Designing a minibinder against a Virgibacillus integrase

Target, the integrase or possibly one domain of it: MYIEKTKSKGVYYLYLRKYDGRIRYGTKKRTLYAFGRLEKARNNLIEWKNDISKLPEDLKKHGCTRDDLEKWISQTHSKPAGFQNNPLVHM

Starting binder, 72 residues: SVSVEEIANMSTTELEELRRRNPRAFRRASRRYLREALAARRRDPEYFKHVREYLGAGGFDVEEELAEIEAS

In silico complex, binder last:
């Protein structure tokens, strides 16, 4: 289970995906959740990290944790702006 | 009414709630969004595939709509 940015017409969208080796759709990816545009998705992820009670049931059922949210928030920033090393992953 | 930009920015949770509250607006906007993604298929085939699964997860009958488009 991983996030992926998809670009269309200069706009990035954020999706939660799962690798699916099935050929049913002729694709190896499956969309589990659509967050919307990147900016909105980032704001929502931050809100849910800060208040896990707001985490949508659709995400809870896939086993989404606060650690996942924190990792995904970091990934939604453009390129690795975490050049300081310490805040990139918060490990 | 719901624009394509609005539905394209909705989460799965928001799609399901829209479908429950206003099924006509949900279907109309989902249809428009799917058609926009289909028009972008050559430039961004991954985007088109994701829109199909995204709308399907929100309860839109994507396969029926695609069949209508292909038959026209």

The site lies mostly on the target's strands, which present aromatic Tyr15, Tyr33 and Phe35, small Ala34, and basic Arg17, Lys29 and Arg30. Target helices add Lys40 and Asp58. Every effect on binding described here comes from computation rather than experiment, as does every structure. Each round mutates the incumbent, the best binder so far.

1. Q: In which direction does binding move with tyrosine 33 to glutamine and histidine 50 to leucine? A: Downward: predicted binding deteriorates. In the incumbent, His50 rests against target Tyr15 and hydrogen-bonds to target Arg17, while the binder's Tyr33 grazes that same tyrosine. The variant cannot be placed reliably, so its contacts are unknown.

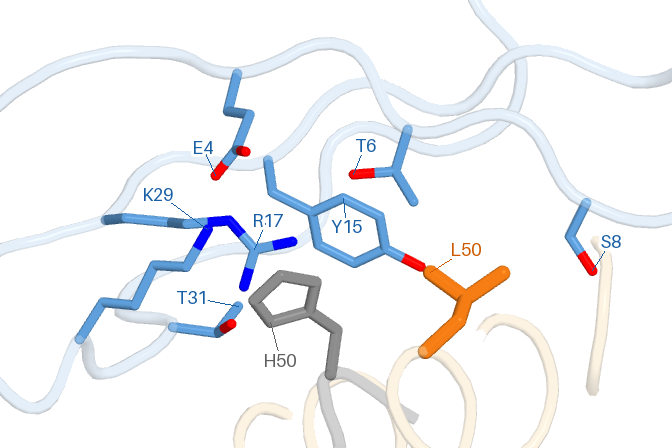
Histidine 50 to leucine, with the old side chain gray, the new one orange, and target residues including Tyr15 and Arg17 blue. Each close-up shows one of several predicted models, with close polar atoms joined by dashes; the description keeps to bonds found in a majority of the models.

2. Q: Do threonine 12 to isoleucine and glutamate 16 to serine strengthen or weaken binding? A: They are predicted to weaken it greatly. Binder Thr12 hydrogen-bonds to the backbone of target Ala34 through both backbone and side chain. Isoleucine lacks the hydroxyl, which may outweigh removing a negative charge near target Asp58, though no dependable complex emerges.

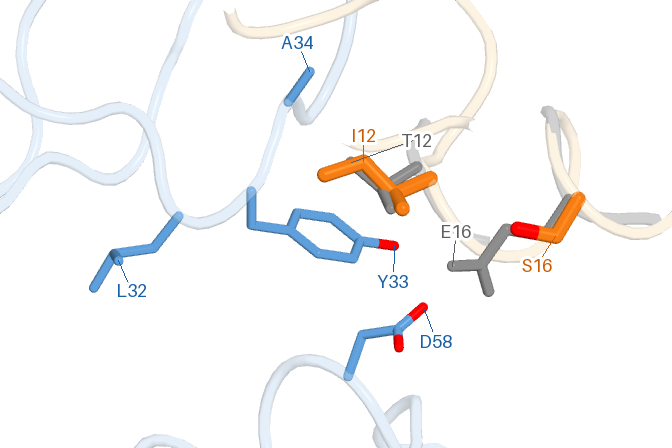
Threonine 12 to isoleucine and glutamate 16 to serine, overlaid on the earlier pose near target Ala34 and Asp58.

3. Q: Is affinity gained or lost with methionine 10 to threonine, glutamate 16 to tyrosine and glutamate 46 to tyrosine? A: Much is likely lost. The original residues touch the target lightly or sit near a like charge, and the variant's placement is uncertain, so contacts do not explain the drop.

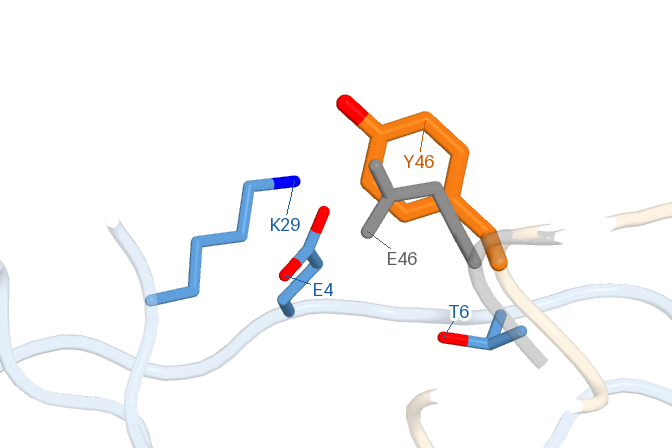
Glutamate 46 to tyrosine, overlaid on the earlier pose near target Lys29.

4. Q: Do glutamate 16 to aspartate and histidine 50 to aspartate raise binding? A: They do, in the prediction. Binder Asp50 trades histidine's packing and hydrogen bond for a salt bridge with target Arg17, while binder Asp16 stays near target Asp58. The charge pairing plausibly helps, though neither mutation is tested alone. Both carry forward.

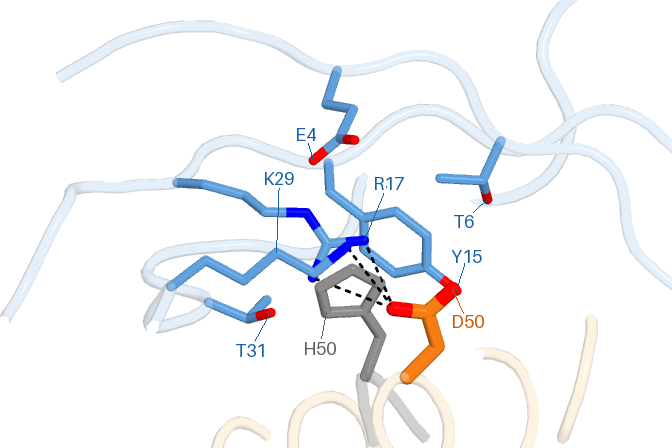
Histidine 50 to aspartate, with target Tyr15, Arg17 and Lys29.

5. Q: Do aspartate 50 to phenylalanine and alanine 57 to glutamate make a stronger binder or a weaker one? A: A far weaker one, as modelled. Phenylalanine cannot keep the salt bridge to target Arg17, and glutamate adds bulk and charge where alanine brushes target Thr31. The new arrangement is unresolved.

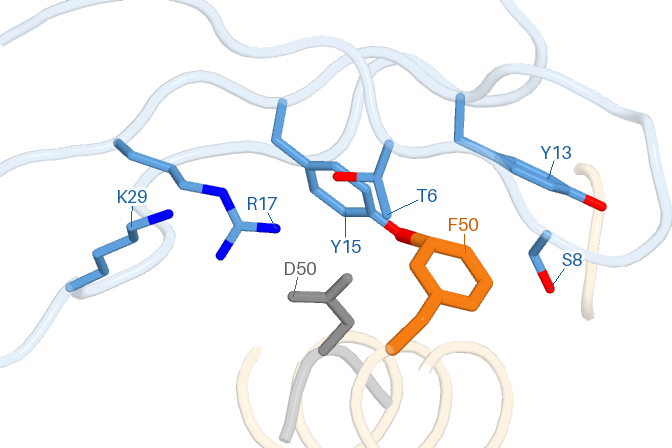
Aspartate 50 to phenylalanine, with target Tyr15 and Arg17.

6. Q: Which way does binding go with glutamate 53 to isoleucine and alanine 57 to serine? A: Sharply downward, by prediction. Binder Glu53 forms a salt bridge with target Arg30 and a hydrogen bond to the backbone of target Thr31. Isoleucine's side chain offers neither, perhaps explaining why the variant finds no convincing fit.

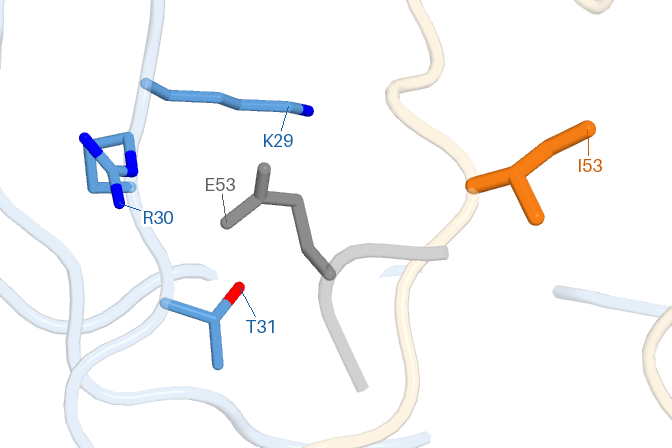
Glutamate 53 to isoleucine, overlaid on the earlier pose near target Arg30 and Thr31.

7. Q: Do serine 11 to isoleucine and threonine 12 to arginine strengthen or weaken binding? A: They are predicted to weaken it severely. Both small residues nestle against target Tyr33, and the serine also meets target Phe35. Larger ones may crowd the backbone pairing with target Ala34, but no reliable structure confirms this.

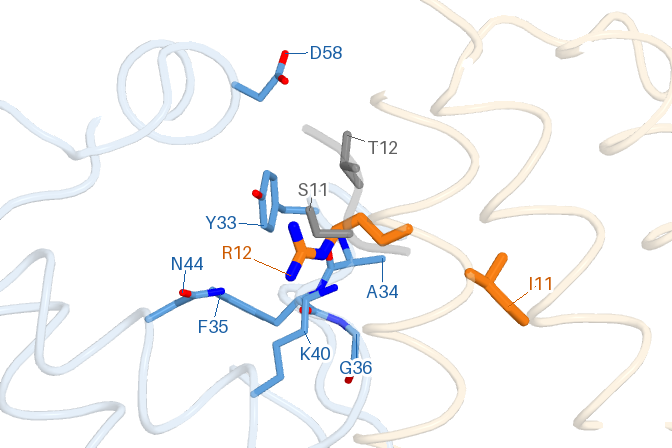
Serine 11 to isoleucine and threonine 12 to arginine, overlaid on the earlier pose near target Tyr33 and Phe35.

8. Q: Is affinity gained or lost with methionine 10 to alanine, aspartate 50 to phenylalanine and tyrosine 54 to phenylalanine? A: A loss is expected. Binder Ala10 stays peripheral, and Phe54 keeps tyrosine's packing. Binder Phe50 lies against target Tyr15 and Arg17, but the salt bridge disappears, as does binder Glu53's hydrogen bond to target Thr31. The added packing apparently fails to compensate.

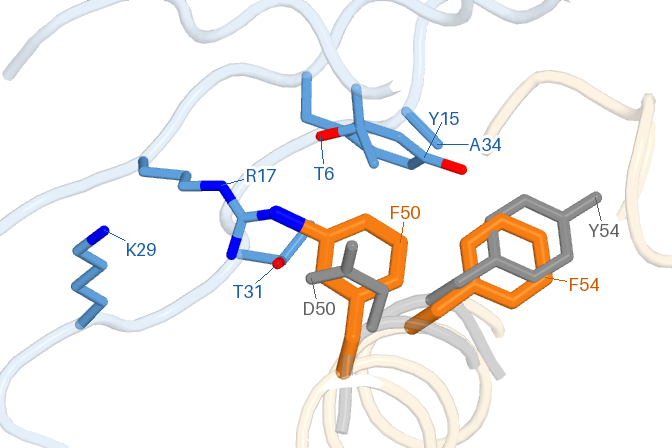
Aspartate 50 to phenylalanine and tyrosine 54 to phenylalanine, with target Tyr15, Arg17 and Ala34.

9. Q: Do serine 11 to lysine, glutamate 46 to glycine and aspartate 50 to glutamate raise binding? A: They don't; predicted binding falls steeply. With no trustworthy complex, the cause is open: lysine may crowd target Phe35, glycine may loosen the binder's fourth helix, and the longer acid may fit target Arg17 poorly.

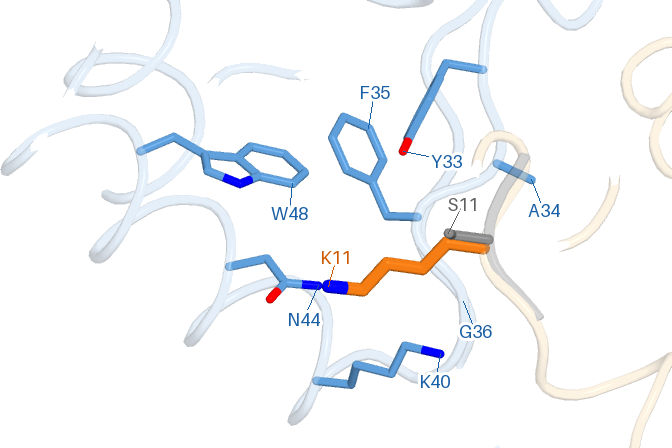
Serine 11 to lysine, overlaid on the earlier pose near target Tyr33 and Phe35.

10. Q: Do lysine 49 to arginine and glutamate 53 to lysine give a stronger or weaker binder? A: A much weaker one is predicted. The first mutation preserves charge, but the second reverses it beside target Arg30, probably turning a salt bridge into repulsion. Where the variant sits is unclear.

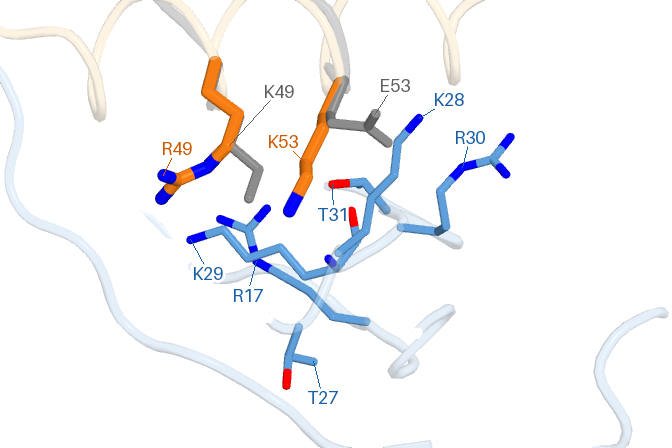
Lysine 49 to arginine and glutamate 53 to lysine, overlaid on the earlier pose near target Lys29 and Arg30.

11. Q: In which direction do asparagine 9 to glycine, tyrosine 47 to arginine and tyrosine 54 to phenylalanine move binding? A: Upward: predicted binding improves greatly. Binder Gly9 gives up hydrogen bonds to target Tyr13 and Arg37 but keeps its backbone bond to target Lys40. Binder Arg47 replaces packing against target Ser8 and Lys9 with a hydrogen bond to that serine, and binder Phe54 still covers target Tyr15 and Ala34. These contacts do not readily explain so large a gain. All three mutations carry forward.

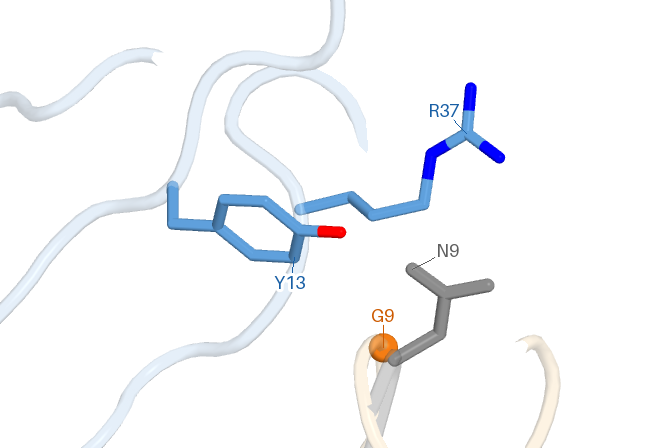
Asparagine 9 to glycine, with target Tyr13 and Arg37.

12. Q: Do serine 11 to leucine, threonine 12 to tryptophan and glutamate 53 to asparagine strengthen or weaken binding? A: They are predicted to weaken it drastically. The variant has no settled position. Added bulk near target Tyr33 and Phe35, the missing threonine hydroxyl and the lost charge near target Arg30 could each contribute.

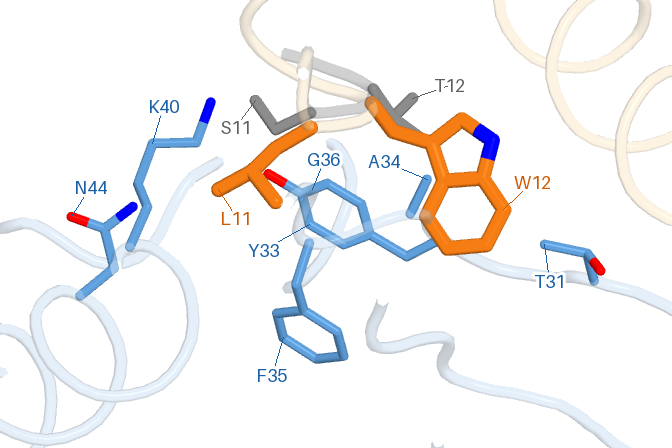
Serine 11 to leucine and threonine 12 to tryptophan, overlaid on the earlier pose near target Tyr33 and Phe35.

13. Q: Is affinity gained or lost with threonine 12 to methionine, glutamate 14 to aspartate and phenylalanine 54 to glutamate? A: A large loss is expected. Methionine lacks the hydroxyl that bonds to target Ala34, aspartate shortens the reach to target Lys40, and glutamate puts charge where a ring meets target Tyr15. Any might matter, as the new contacts are undetermined.

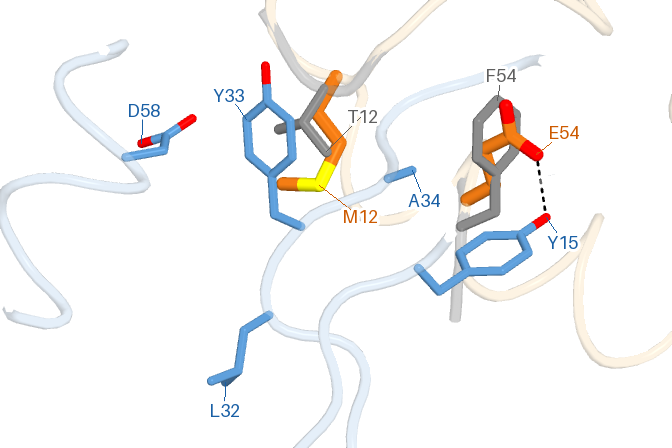
Threonine 12 to methionine and phenylalanine 54 to glutamate, with target Tyr15, Tyr33 and Ala34.

14. Q: Do glycine 9 to asparagine and serine 11 to methionine raise binding? A: They don't; computed binding is far lower. Asparagine undoes a mutation from round 11, and methionine may be too large beside target Phe35. No clear binding geometry emerges, and the two effects cannot be separated.

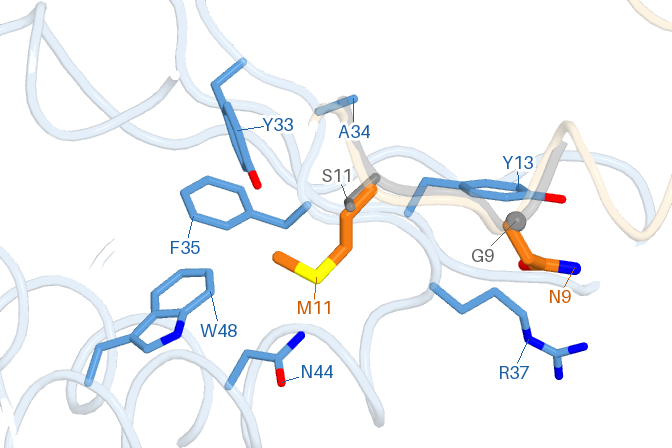
Glycine 9 to asparagine and serine 11 to methionine, overlaid on the earlier pose near target Phe35 and Arg37.

15. Q: Do aspartate 50 to leucine and phenylalanine 54 to leucine make a stronger or weaker binder? A: Neither; it is predicted to bind about equally. The salt bridge to target Arg17 goes, but both leucines contact target Tyr15. Binder Ala8 also gains packing against target Tyr13, and binder Glu53 a hydrogen bond to target Thr31, possibly balancing the loss. The incumbent stays.

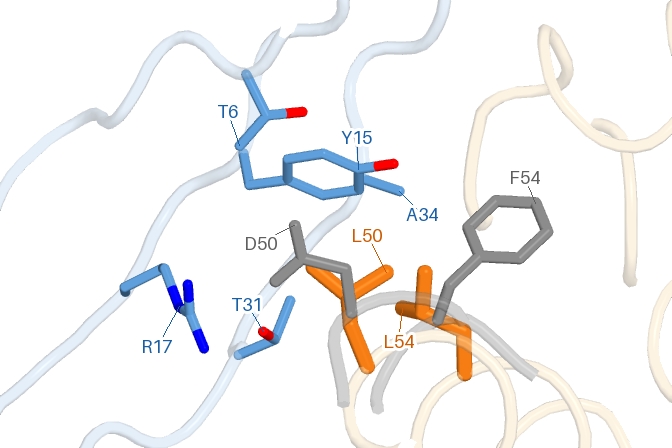
Aspartate 50 to leucine and phenylalanine 54 to leucine, with target Tyr15, Arg17 and Thr31.

16. Q: Which way does binding move with threonine 12 to glutamine and glutamate 53 to histidine? A: Downward: predicted binding deteriorates badly. The original side chains hydrogen-bond to the target backbone at Ala34 and Thr31. Both replacements are polar, yet no credible complex results, suggesting that shape or charge also matters.

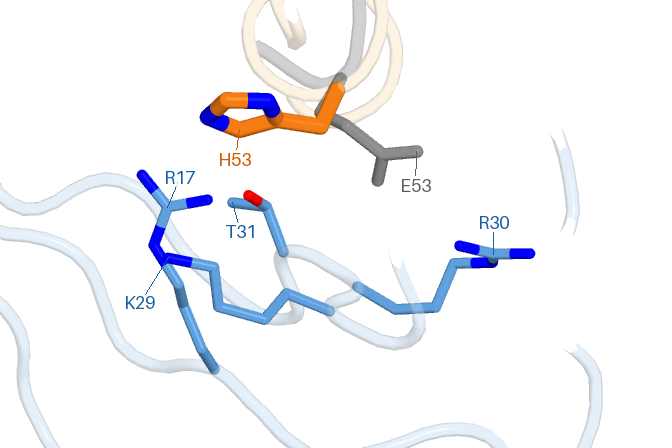
Glutamate 53 to histidine, overlaid on the earlier pose near target Arg30 and Thr31.

17. Q: Do glutamate 6 to aspartate and lysine 49 to tryptophan strengthen or weaken binding? A: They are predicted to strengthen it. Where lysine only skims the target, binder Trp49 lays its broad ring against target Thr27 and hydrogen-bonds to the backbone of target Lys29. Binder position 6 makes no lasting contact, so tryptophan is the likelier cause, though untested alone. Both carry forward.

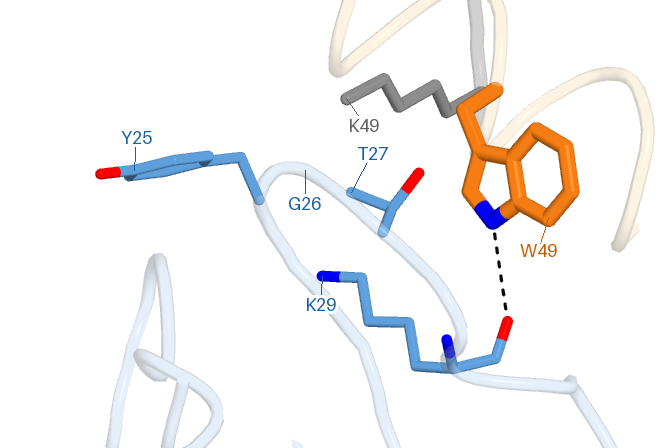
Lysine 49 to tryptophan, with target Thr27 and Lys29.

18. Q: Is affinity gained or lost with arginine 47 to leucine, tryptophan 49 to glutamine and glutamate 53 to methionine? A: Likely neither; predicted affinity holds. Tryptophan's packing and the polar bonds from binder positions 49 and 53 go, but so does a like charge near target Lys9. Binder Met53 lies along target Thr27, Lys29 and Arg30, while binder Arg52, Val62 and Glu63 reach target Tyr25, perhaps compensating. The incumbent stays.

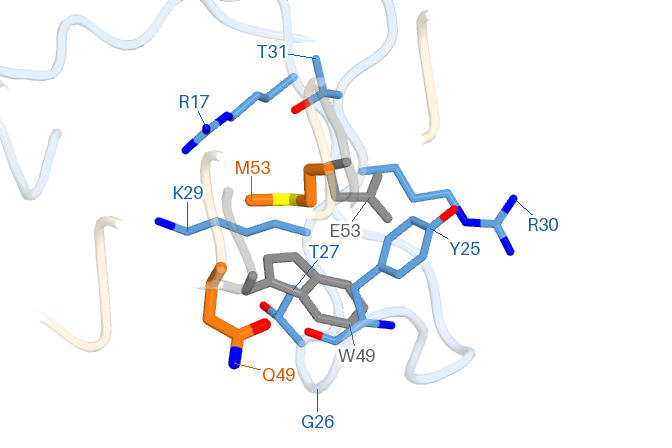
Tryptophan 49 to glutamine and glutamate 53 to methionine, with target Tyr25, Thr27 and Arg30.

19. Q: Do glutamate 14 to alanine, glutamate 36 to lysine and arginine 47 to methionine raise binding? A: They don't; modelled binding drops sharply. Binder Glu14 and Glu36 form salt bridges with target Lys40 and Lys9, respectively. Removing one charge and reversing the other plausibly costs both, though the variant's own contacts are uncertain.

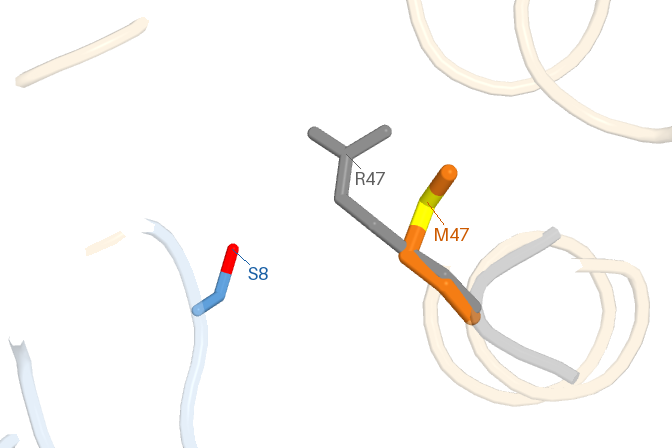
Arginine 47 to methionine, overlaid on the earlier pose near target Ser8.

The best design comes from round 17 and is predicted to bind far better than the start. It carries Asp6, Gly9, Asp16, Arg47, Trp49, Asp50 and Phe54.

Final binder: SVSVEDIAGMSTTELDELRRRNPRAFRRASRRYLREALAARRRDPERFWDVREFLGAGGFDVEEELAEIEAS

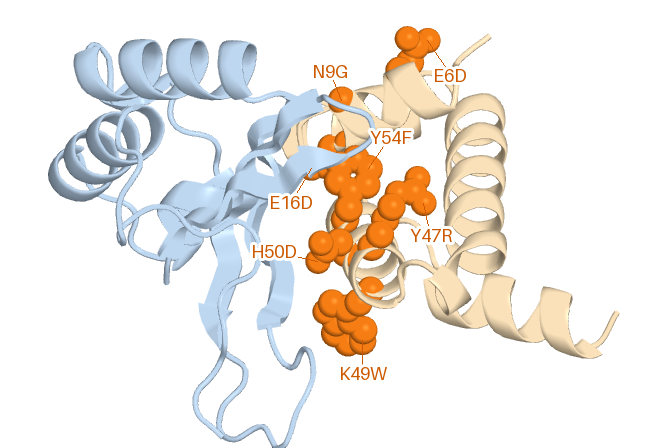
The final complex, with the target pale blue, the binder pale orange, and side chains that differ from the start as orange spheres.

What does this target want? Every round combines mutations, so preferences at single positions are inferences. The predictions most consistently favor small Ser11 and Thr12 on the binder, fitted against target Tyr33 and Phe35, with the threonine bonded to the backbone of target Ala34. Every variant replacing either fares far worse. Binder Gly9 and Arg47 accompany the largest gain, for unclear reasons.

The predictions also favor binder acids facing the target's basic residues: Glu14 with Lys40, Glu36 with Lys9, Asp50 with Arg17 and Lys29, and Glu53 with Arg30. Alongside these, they favor tryptophan at binder position 49 against target Thr27, and a hydrophobic side chain at 54 against target Tyr15. Binder Leu50 and Met53 are tolerated in variants that gain packing elsewhere. The changes to avoid are bulk at 11 or 12, phenylalanine at 50, positive charge at 36 or 53, and an acid at 54.